User: The target is a winged helix-turn-helix transcriptional regulator from Chloroflexota.

Target sequence: MDPAILSSHDIVLNDESHEVIVRGELVHLTPIEYQLLRYLMSSPDRPVSKDTLFQNVWGYDMAGGTNLVEVAMRRLREKIEQDPSQPVYLLTVRGAGYKFNSQGVENQGAANQAA

Starting minibinder: PSVEEIIEIGKNENAHLRFIAGISRYAIESEDLEKAKRELKELIEMIKDYPQVKDIVEYLEMILEFVEEEIAARQ

Here is the predicted structure of the unmutated complex.
């Protein structure tokens, strides 16, 4: 696979053009939304804390940014998920942060499982 | 910043990310959230009609949403 292309199930990112295709449709992401999605897709199926996301996507190590990460994730879900209230790609992992589900459907034993 | 400066920022991904980082720090660290809200709205109004900065406008709207939620949380 071309290193400029990240692909997982129904999502395709082109790192050269920053174009994102979801379910065959071109989806426009702002640069920060693109970097947020790309970061999560580059570490698939692994929870990433809000602090880590803020530091690596926004470039800061400061308190208060995690609420901004939450706002950004909500906006990203609105663009990527078929039903943002029932996400299948961008999962919340309670107590750990967020995870990209490489399967594109709820994983068997998946994120958001309460103990 | 002027409209021309913001348009130039939008042409360079690193400049765009640095601008995003700066405006985010401003909003997160603001002691006067109502002032921040007002200033963000004014900036959006200044640039919203320039398609070249659509991404910056969308980000500013996200920051505005963040500021509005912080105001509501402190009421």

Reply: All structures and binding effects here are computed by a model rather than measured.

User: The first trial is I20Q+M62A. Binder I20 rests on target I32, and binder M62 on target L68, V71, A72 and R75. How does it compare with the template, meaning the best design so far, here the starting one?

Reply: It is predicted to fall far short. Q20 stays on target I32 and hydrogen-bonds to its backbone, but A62 reaches only target R75. Stripping away hydrophobic packing is the likely cost, though the polar Q20 may contribute.

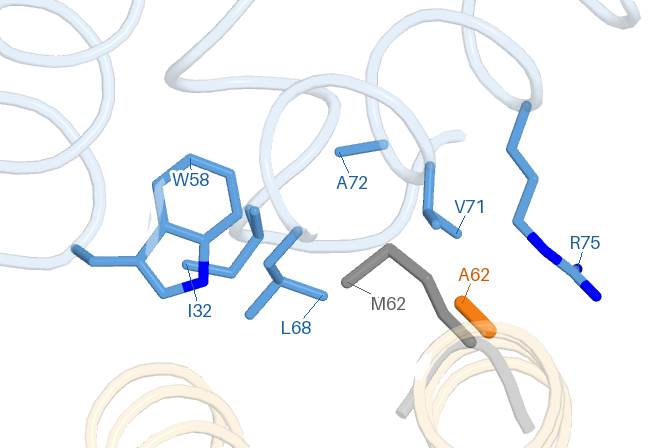
M62A near target L68, V71, A72 and R75, with the old side chain gray, the new one orange and target residues blue. The close-ups each come from a single predicted structure, whose polar contacts are dashed; the description keeps to bonds found in a majority of the models.

User: Binder I20 touches target I32, and binder E29 touches target M62. How does I20L+E29Y stack up against the template?

Reply: Behind it, in the prediction. Y29 hydrogen-bonds to the backbone of target A63, but L20 has no stable contact, and binder H16 leaves target P31. Leucine's different branching may fit this spot less well.

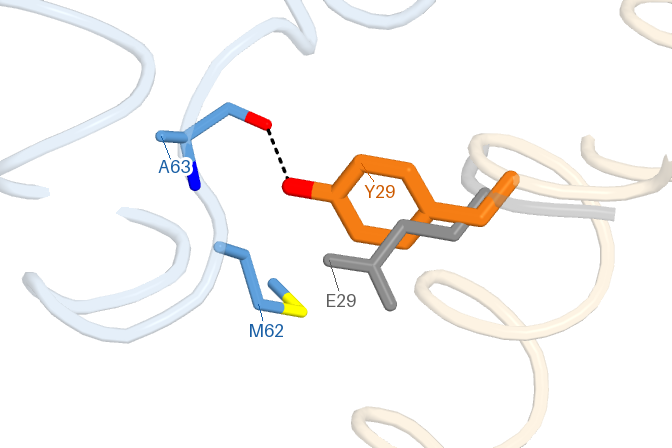
E29Y beside target M62 and A63.

User: Binder I28 lies against target F54 and M62, while binder D55 hydrogen-bonds to target H28 and touches T30 and P31. How would I28T+D55Y fare?

Reply: Likely far worse than the template. T28 touches only target G64, and Y55 lies on target H28, T30 and P31 without the hydrogen bond. Contacts gained elsewhere apparently cannot make up for a smaller, more polar residue at a hydrophobic patch and the loss of the aspartate.

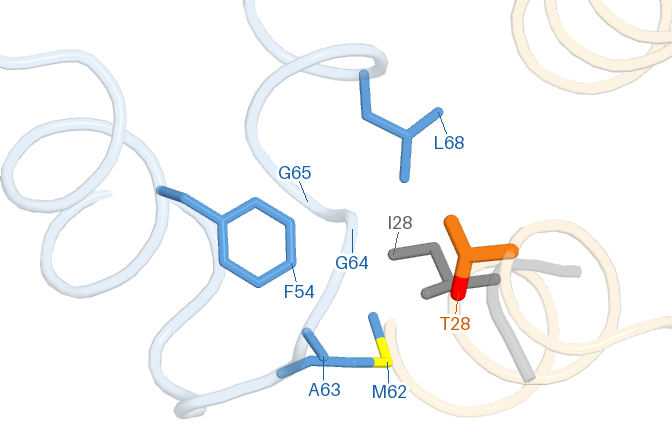
I28T near target F54, M62 and G64.

User: I20F+D55E alters the binder's contacts with target I32 and with target H28, T30 and P31. Is it an upgrade, a downgrade or a lateral move?

Reply: A large predicted downgrade. F20 still meets target I32, but E55 merely touches target H28, and binder H16 loses target P31. Glutamate keeps the charge, so aspartate's shorter reach may matter, although the bulky F20 could also be responsible.

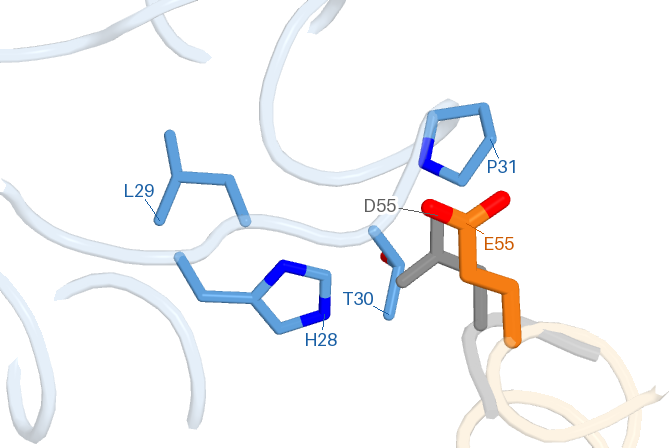
D55E beside target H28, T30 and P31.

User: Binder M62 covers target L68, V71, A72 and R75, and binder F66 sits on target N67 and L68. Does M62Q+F66W raise, lower or preserve binding?

Reply: It sharply lowers predicted binding. The model finds no reliable arrangement of the complex, so new contacts cannot be read. A polar amide and a larger ring may disrupt the packing around target L68.

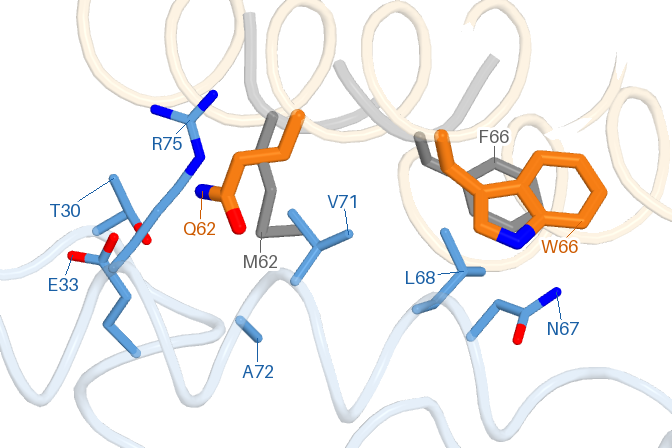
M62Q+F66W with target N67, L68, V71, A72 and R75.

User: Binder L17 only grazes target I32, as binder E61 does target R75. How does L17S+E61K compare with the template?

Reply: The prediction matches it closely. S17 has no lasting contact, and K61 makes a backbone hydrogen bond with target R75. Both side chains seem peripheral in this template, which stays unchanged.

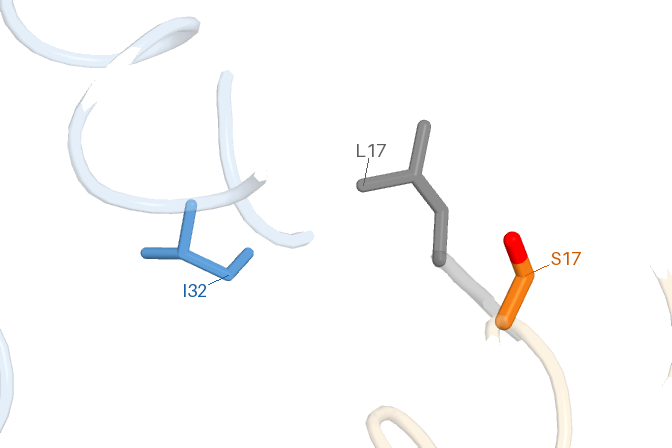
L17S near target I32.

User: Binder H16 touches target P31, and binder A21 touches target Y60. Where does H16Y+A21S stand?

Reply: Ahead in the prediction, so it becomes the template. Y16 stays on target P31, and S21 adds a backbone hydrogen bond with target Y60. Binder R25 shifts from target Y60 to M62, and binder E61 forms a salt bridge with target R75. A broader ring against proline and a small polar residue by the target's loop could both help.

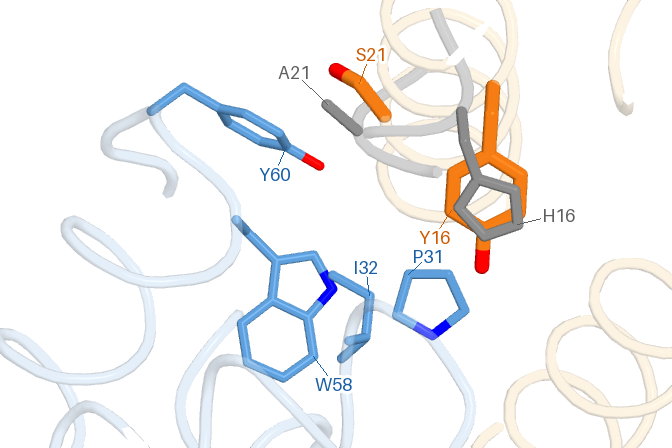
H16Y+A21S with target P31, I32, W58 and Y60.

User: Binder N14 has no regular target contact, and binder E69 forms a salt bridge with target R74. How would N14E+E69Q fare?

Reply: Likely on par, and the template stays. E14 makes no steady contact either, while Q69 hydrogen-bonds to target R74. A neutral partner seems sufficient for that arginine.

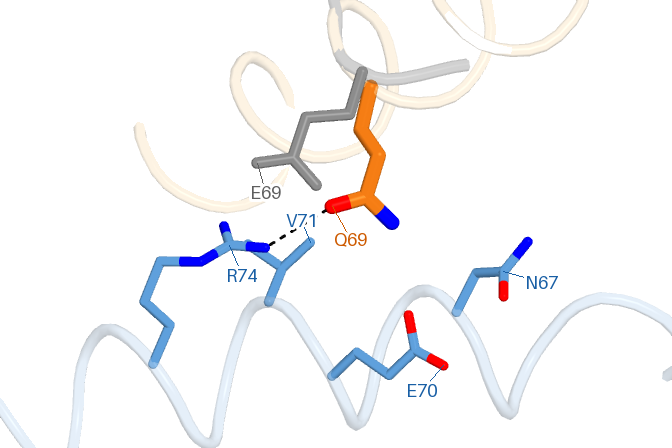
E69Q near target N67, V71 and R74.

User: Binder V53, in a loop, has no stable target contact. Binder Y59 touches target I32 and hydrogen-bonds to W58. What kind of move is V53L+Y59D?

Reply: A large predicted upgrade, and both mutations join the template. L53 still has no stable contact. D59 hydrogen-bonds to target T30 and touches I32, despite the like charge of target E33 nearby. Binder L17 settles onto target P31 and I32, and binder S21 bonds to the backbone of target W58.

A short carboxylate may suit the start of this target helix, where partial positive charge is expected, and removing the ring may let the binder sit closer. A contribution from L53 cannot be excluded.

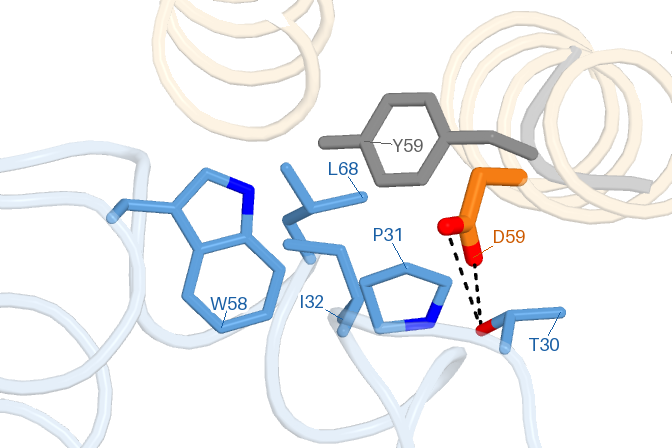
Y59D near target T30, P31, I32 and W58.

User: Binder D59 bonds to target T30, while binder E65 touches target V71 and forms salt bridges with R74 and R75. What does D59W+E65R do to binding?

Reply: It greatly lowers it in the model, which yields no trustworthy complex. Tryptophan may crowd the site by target T30, and arginine would face two positive target residues.

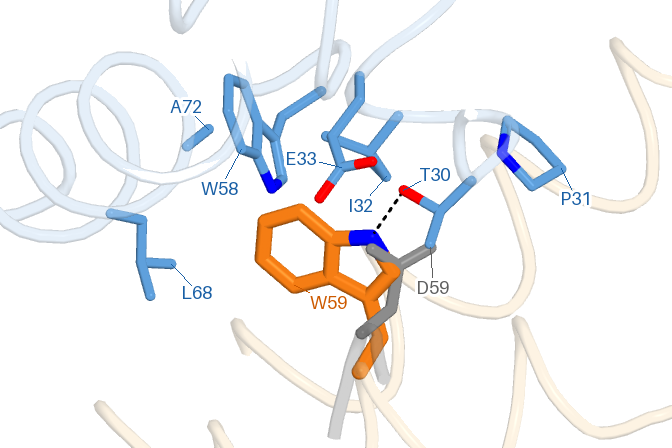
D59W with target T30, P31, I32 and E33.

User: Binder S24 hydrogen-bonds to target W58, and binder D59 to target T30. How does S24W+D59N compare?

Reply: It is predicted to fall far short, again without a dependable binding arrangement. Asparagine keeps aspartate's size but drops its charge, while tryptophan adds great bulk. Either could be the cause.

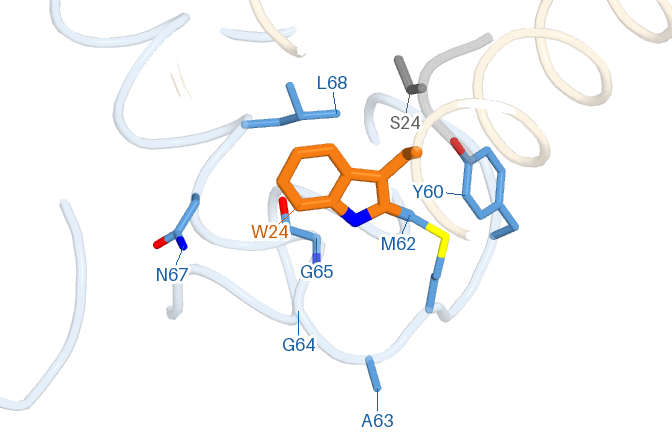
S24W with target Y60, M62, G64 and L68.

User: Binder S21 contacts target W58 and Y60, and binder D59 contacts target T30 and I32. How does S21A+D59Y, which restores both starting residues, stack up?

Reply: Far behind the template, as computed. A21 keeps target Y60 but loses W58, and Y59 bonds to target W58 instead of T30. Binder L17 and S24 lose their contacts. Since Y16 and L53 remain, the template's advantage probably depends on D59, S21 or both.

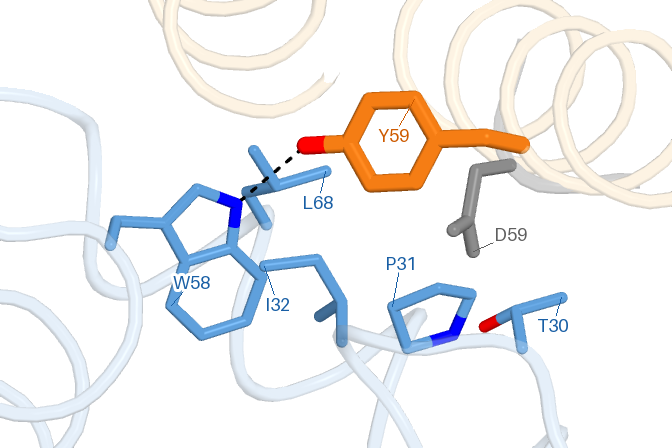
D59Y near target T30, I32 and W58.

User: Binder E13 hydrogen-bonds to target H18 and Q35, and binder D59 to target T30. How would E13M+D59Q fare?

Reply: Likely far worse. M13 trades those bonds for contact with target P31. Q59 keeps the bond to target T30, but binder D55 slips off target T30 and P31. That bond alone appears insufficient: aspartate's length or charge may matter, as may the lost E13 bonds.

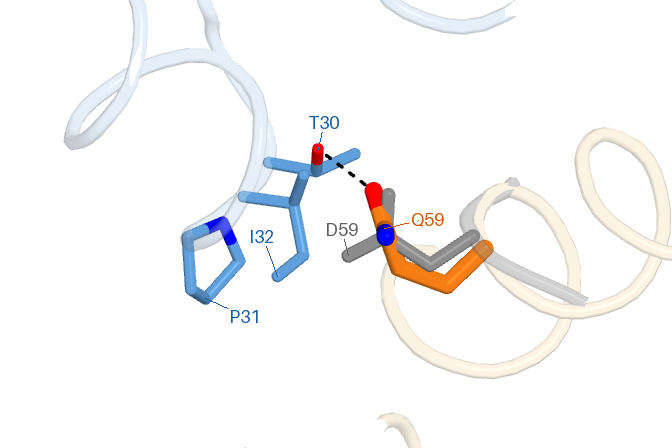
D59Q beside target T30, P31 and I32.

User: Binder S24 bonds to target W58, and binder D55 bonds to target H28 and touches T30 and P31. What kind of move is S24W+D55Y?

Reply: A large predicted downgrade. W24 spreads over target F54, Y60, M62, G64, G65 and L68, while Y55 keeps the bond to target H28 but loses T30. Binder I28 leaves target F54 and M62, and binder L17 leaves target P31. The new bulk probably displaces existing packing.

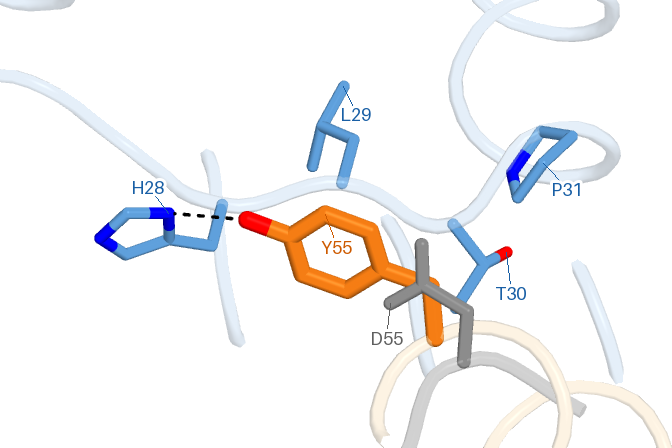
D55Y beside target H28, T30 and P31.

User: Neither binder P1 nor binder A73 has a steady target contact. What does P1M+A73K do to binding?

Reply: It preserves predicted binding, and the template stays. M1 has no stable contact and K73 just brushes target N67, so both seem too remote to matter.

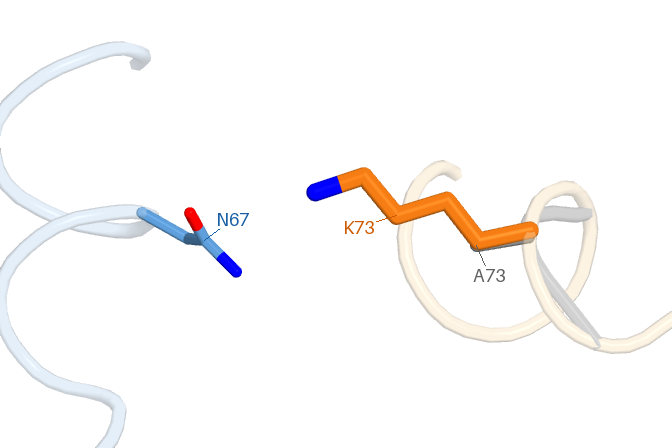
A73K near target N67.

User: Binder S21 contacts target W58 and Y60, and binder F66 rests on target N67 and L68. How does S21Q+F66Y compare?

Reply: The prediction is a close match, leaving the template unchanged. Q21 touches target W58 and bonds to the backbone of V57, while Y66 keeps phenylalanine's contacts. Each apparently performs much the same job as its predecessor.

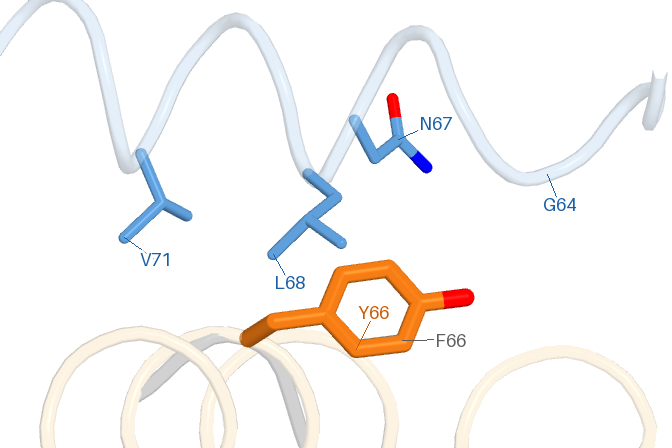
F66Y near target N67 and L68.

User: Binder L17 lies on target P31 and I32. Binder E58 touches target T30, sits near E33 and forms a salt bridge with K79. Where does L17F+E58R stand?

Reply: Roughly level in the model, so the template stays. F17 adds contact with target Q35. R58 pairs with target E33 and bonds to the backbone of R75, but lies near the positive R75 and K79. On this mixed surface, reversing the charge probably exchanges one attraction and repulsion for another.

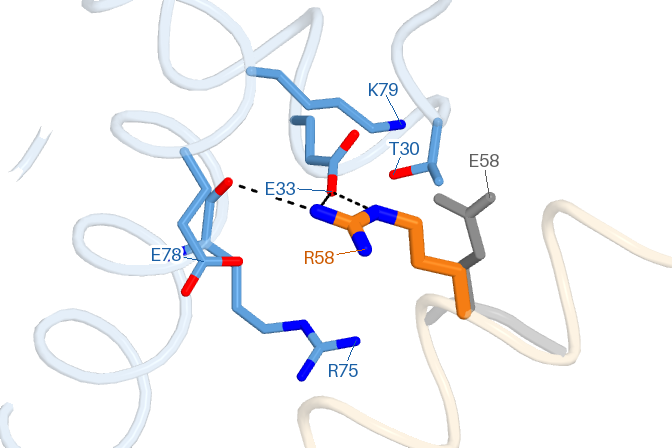
E58R among target T30, E33, R75 and K79.

User: Binder M62 contacts target I32, W58, L68, A72 and R75, and binder E69 pairs with target R74. How would M62F+E69K fare?

Reply: Likely far worse. F62 keeps those contacts and adds target V71, while K69 puts a positive charge beside target R74. Repulsion is a plausible cause, since neutral Q69 is tolerated, but the rigid ring may also fit less well than methionine.

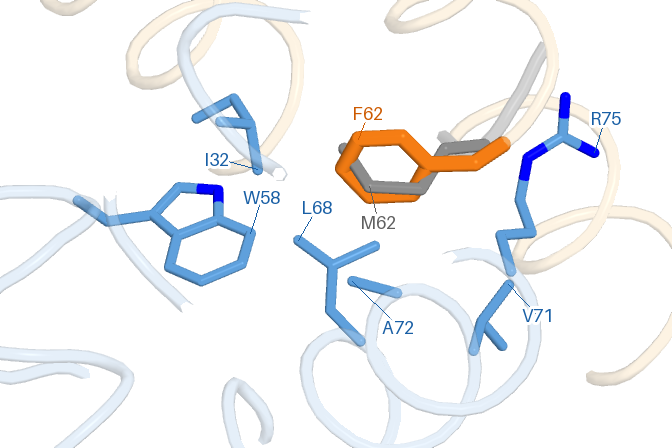
M62F among target I32, W58, L68, V71, A72 and R75.

User: Which design is best overall, and what does this target want?

Reply: The best carries H16Y+A21S+V53L+Y59D. It is predicted to bind far better than the start, with a confidently modelled interface.

Final sequence: PSVEEIIEIGKNENAYLRFISGISRYAIESEDLEKAKRELKELIEMIKDYPQLKDIVEDLEMILEFVEEEIAARQ

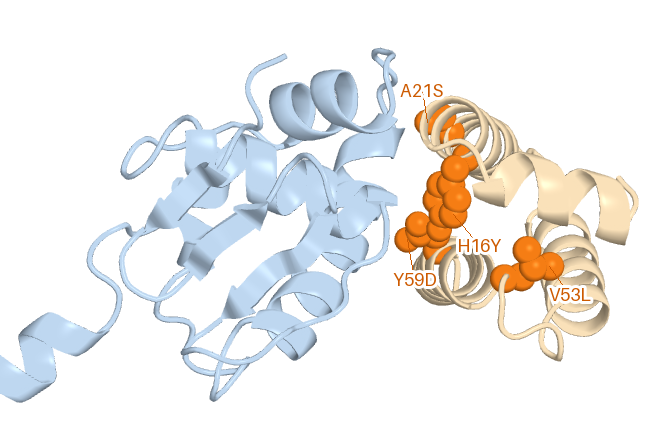
The final complex, with the target pale blue, the binder pale orange and side chains that differ from the start as orange spheres.

Every trial pairs mutations, so preferences at single positions are inferences. The predictions favor short acidic residues at binder 55 and 59, facing target H28 and T30. They favor hydrophobic packing from binder M62 around target L68 and A72, I28 on target F54 and M62, and Y16, L17 and I20 on target P31 and I32, with phenylalanine or tyrosine at binder 66.

Among polar contacts, they favor serine or glutamine at binder 21 and a small S24 by target W58, E13 toward target H18 and Q35, and E65 with glutamate or glutamine at 69 toward target R74 and R75. Binder 58 tolerates either charge.

They disfavor bulky rings at binder 24, 55 and 59, small or polar replacements at 28 and 62, and positive charges at 65 and 69.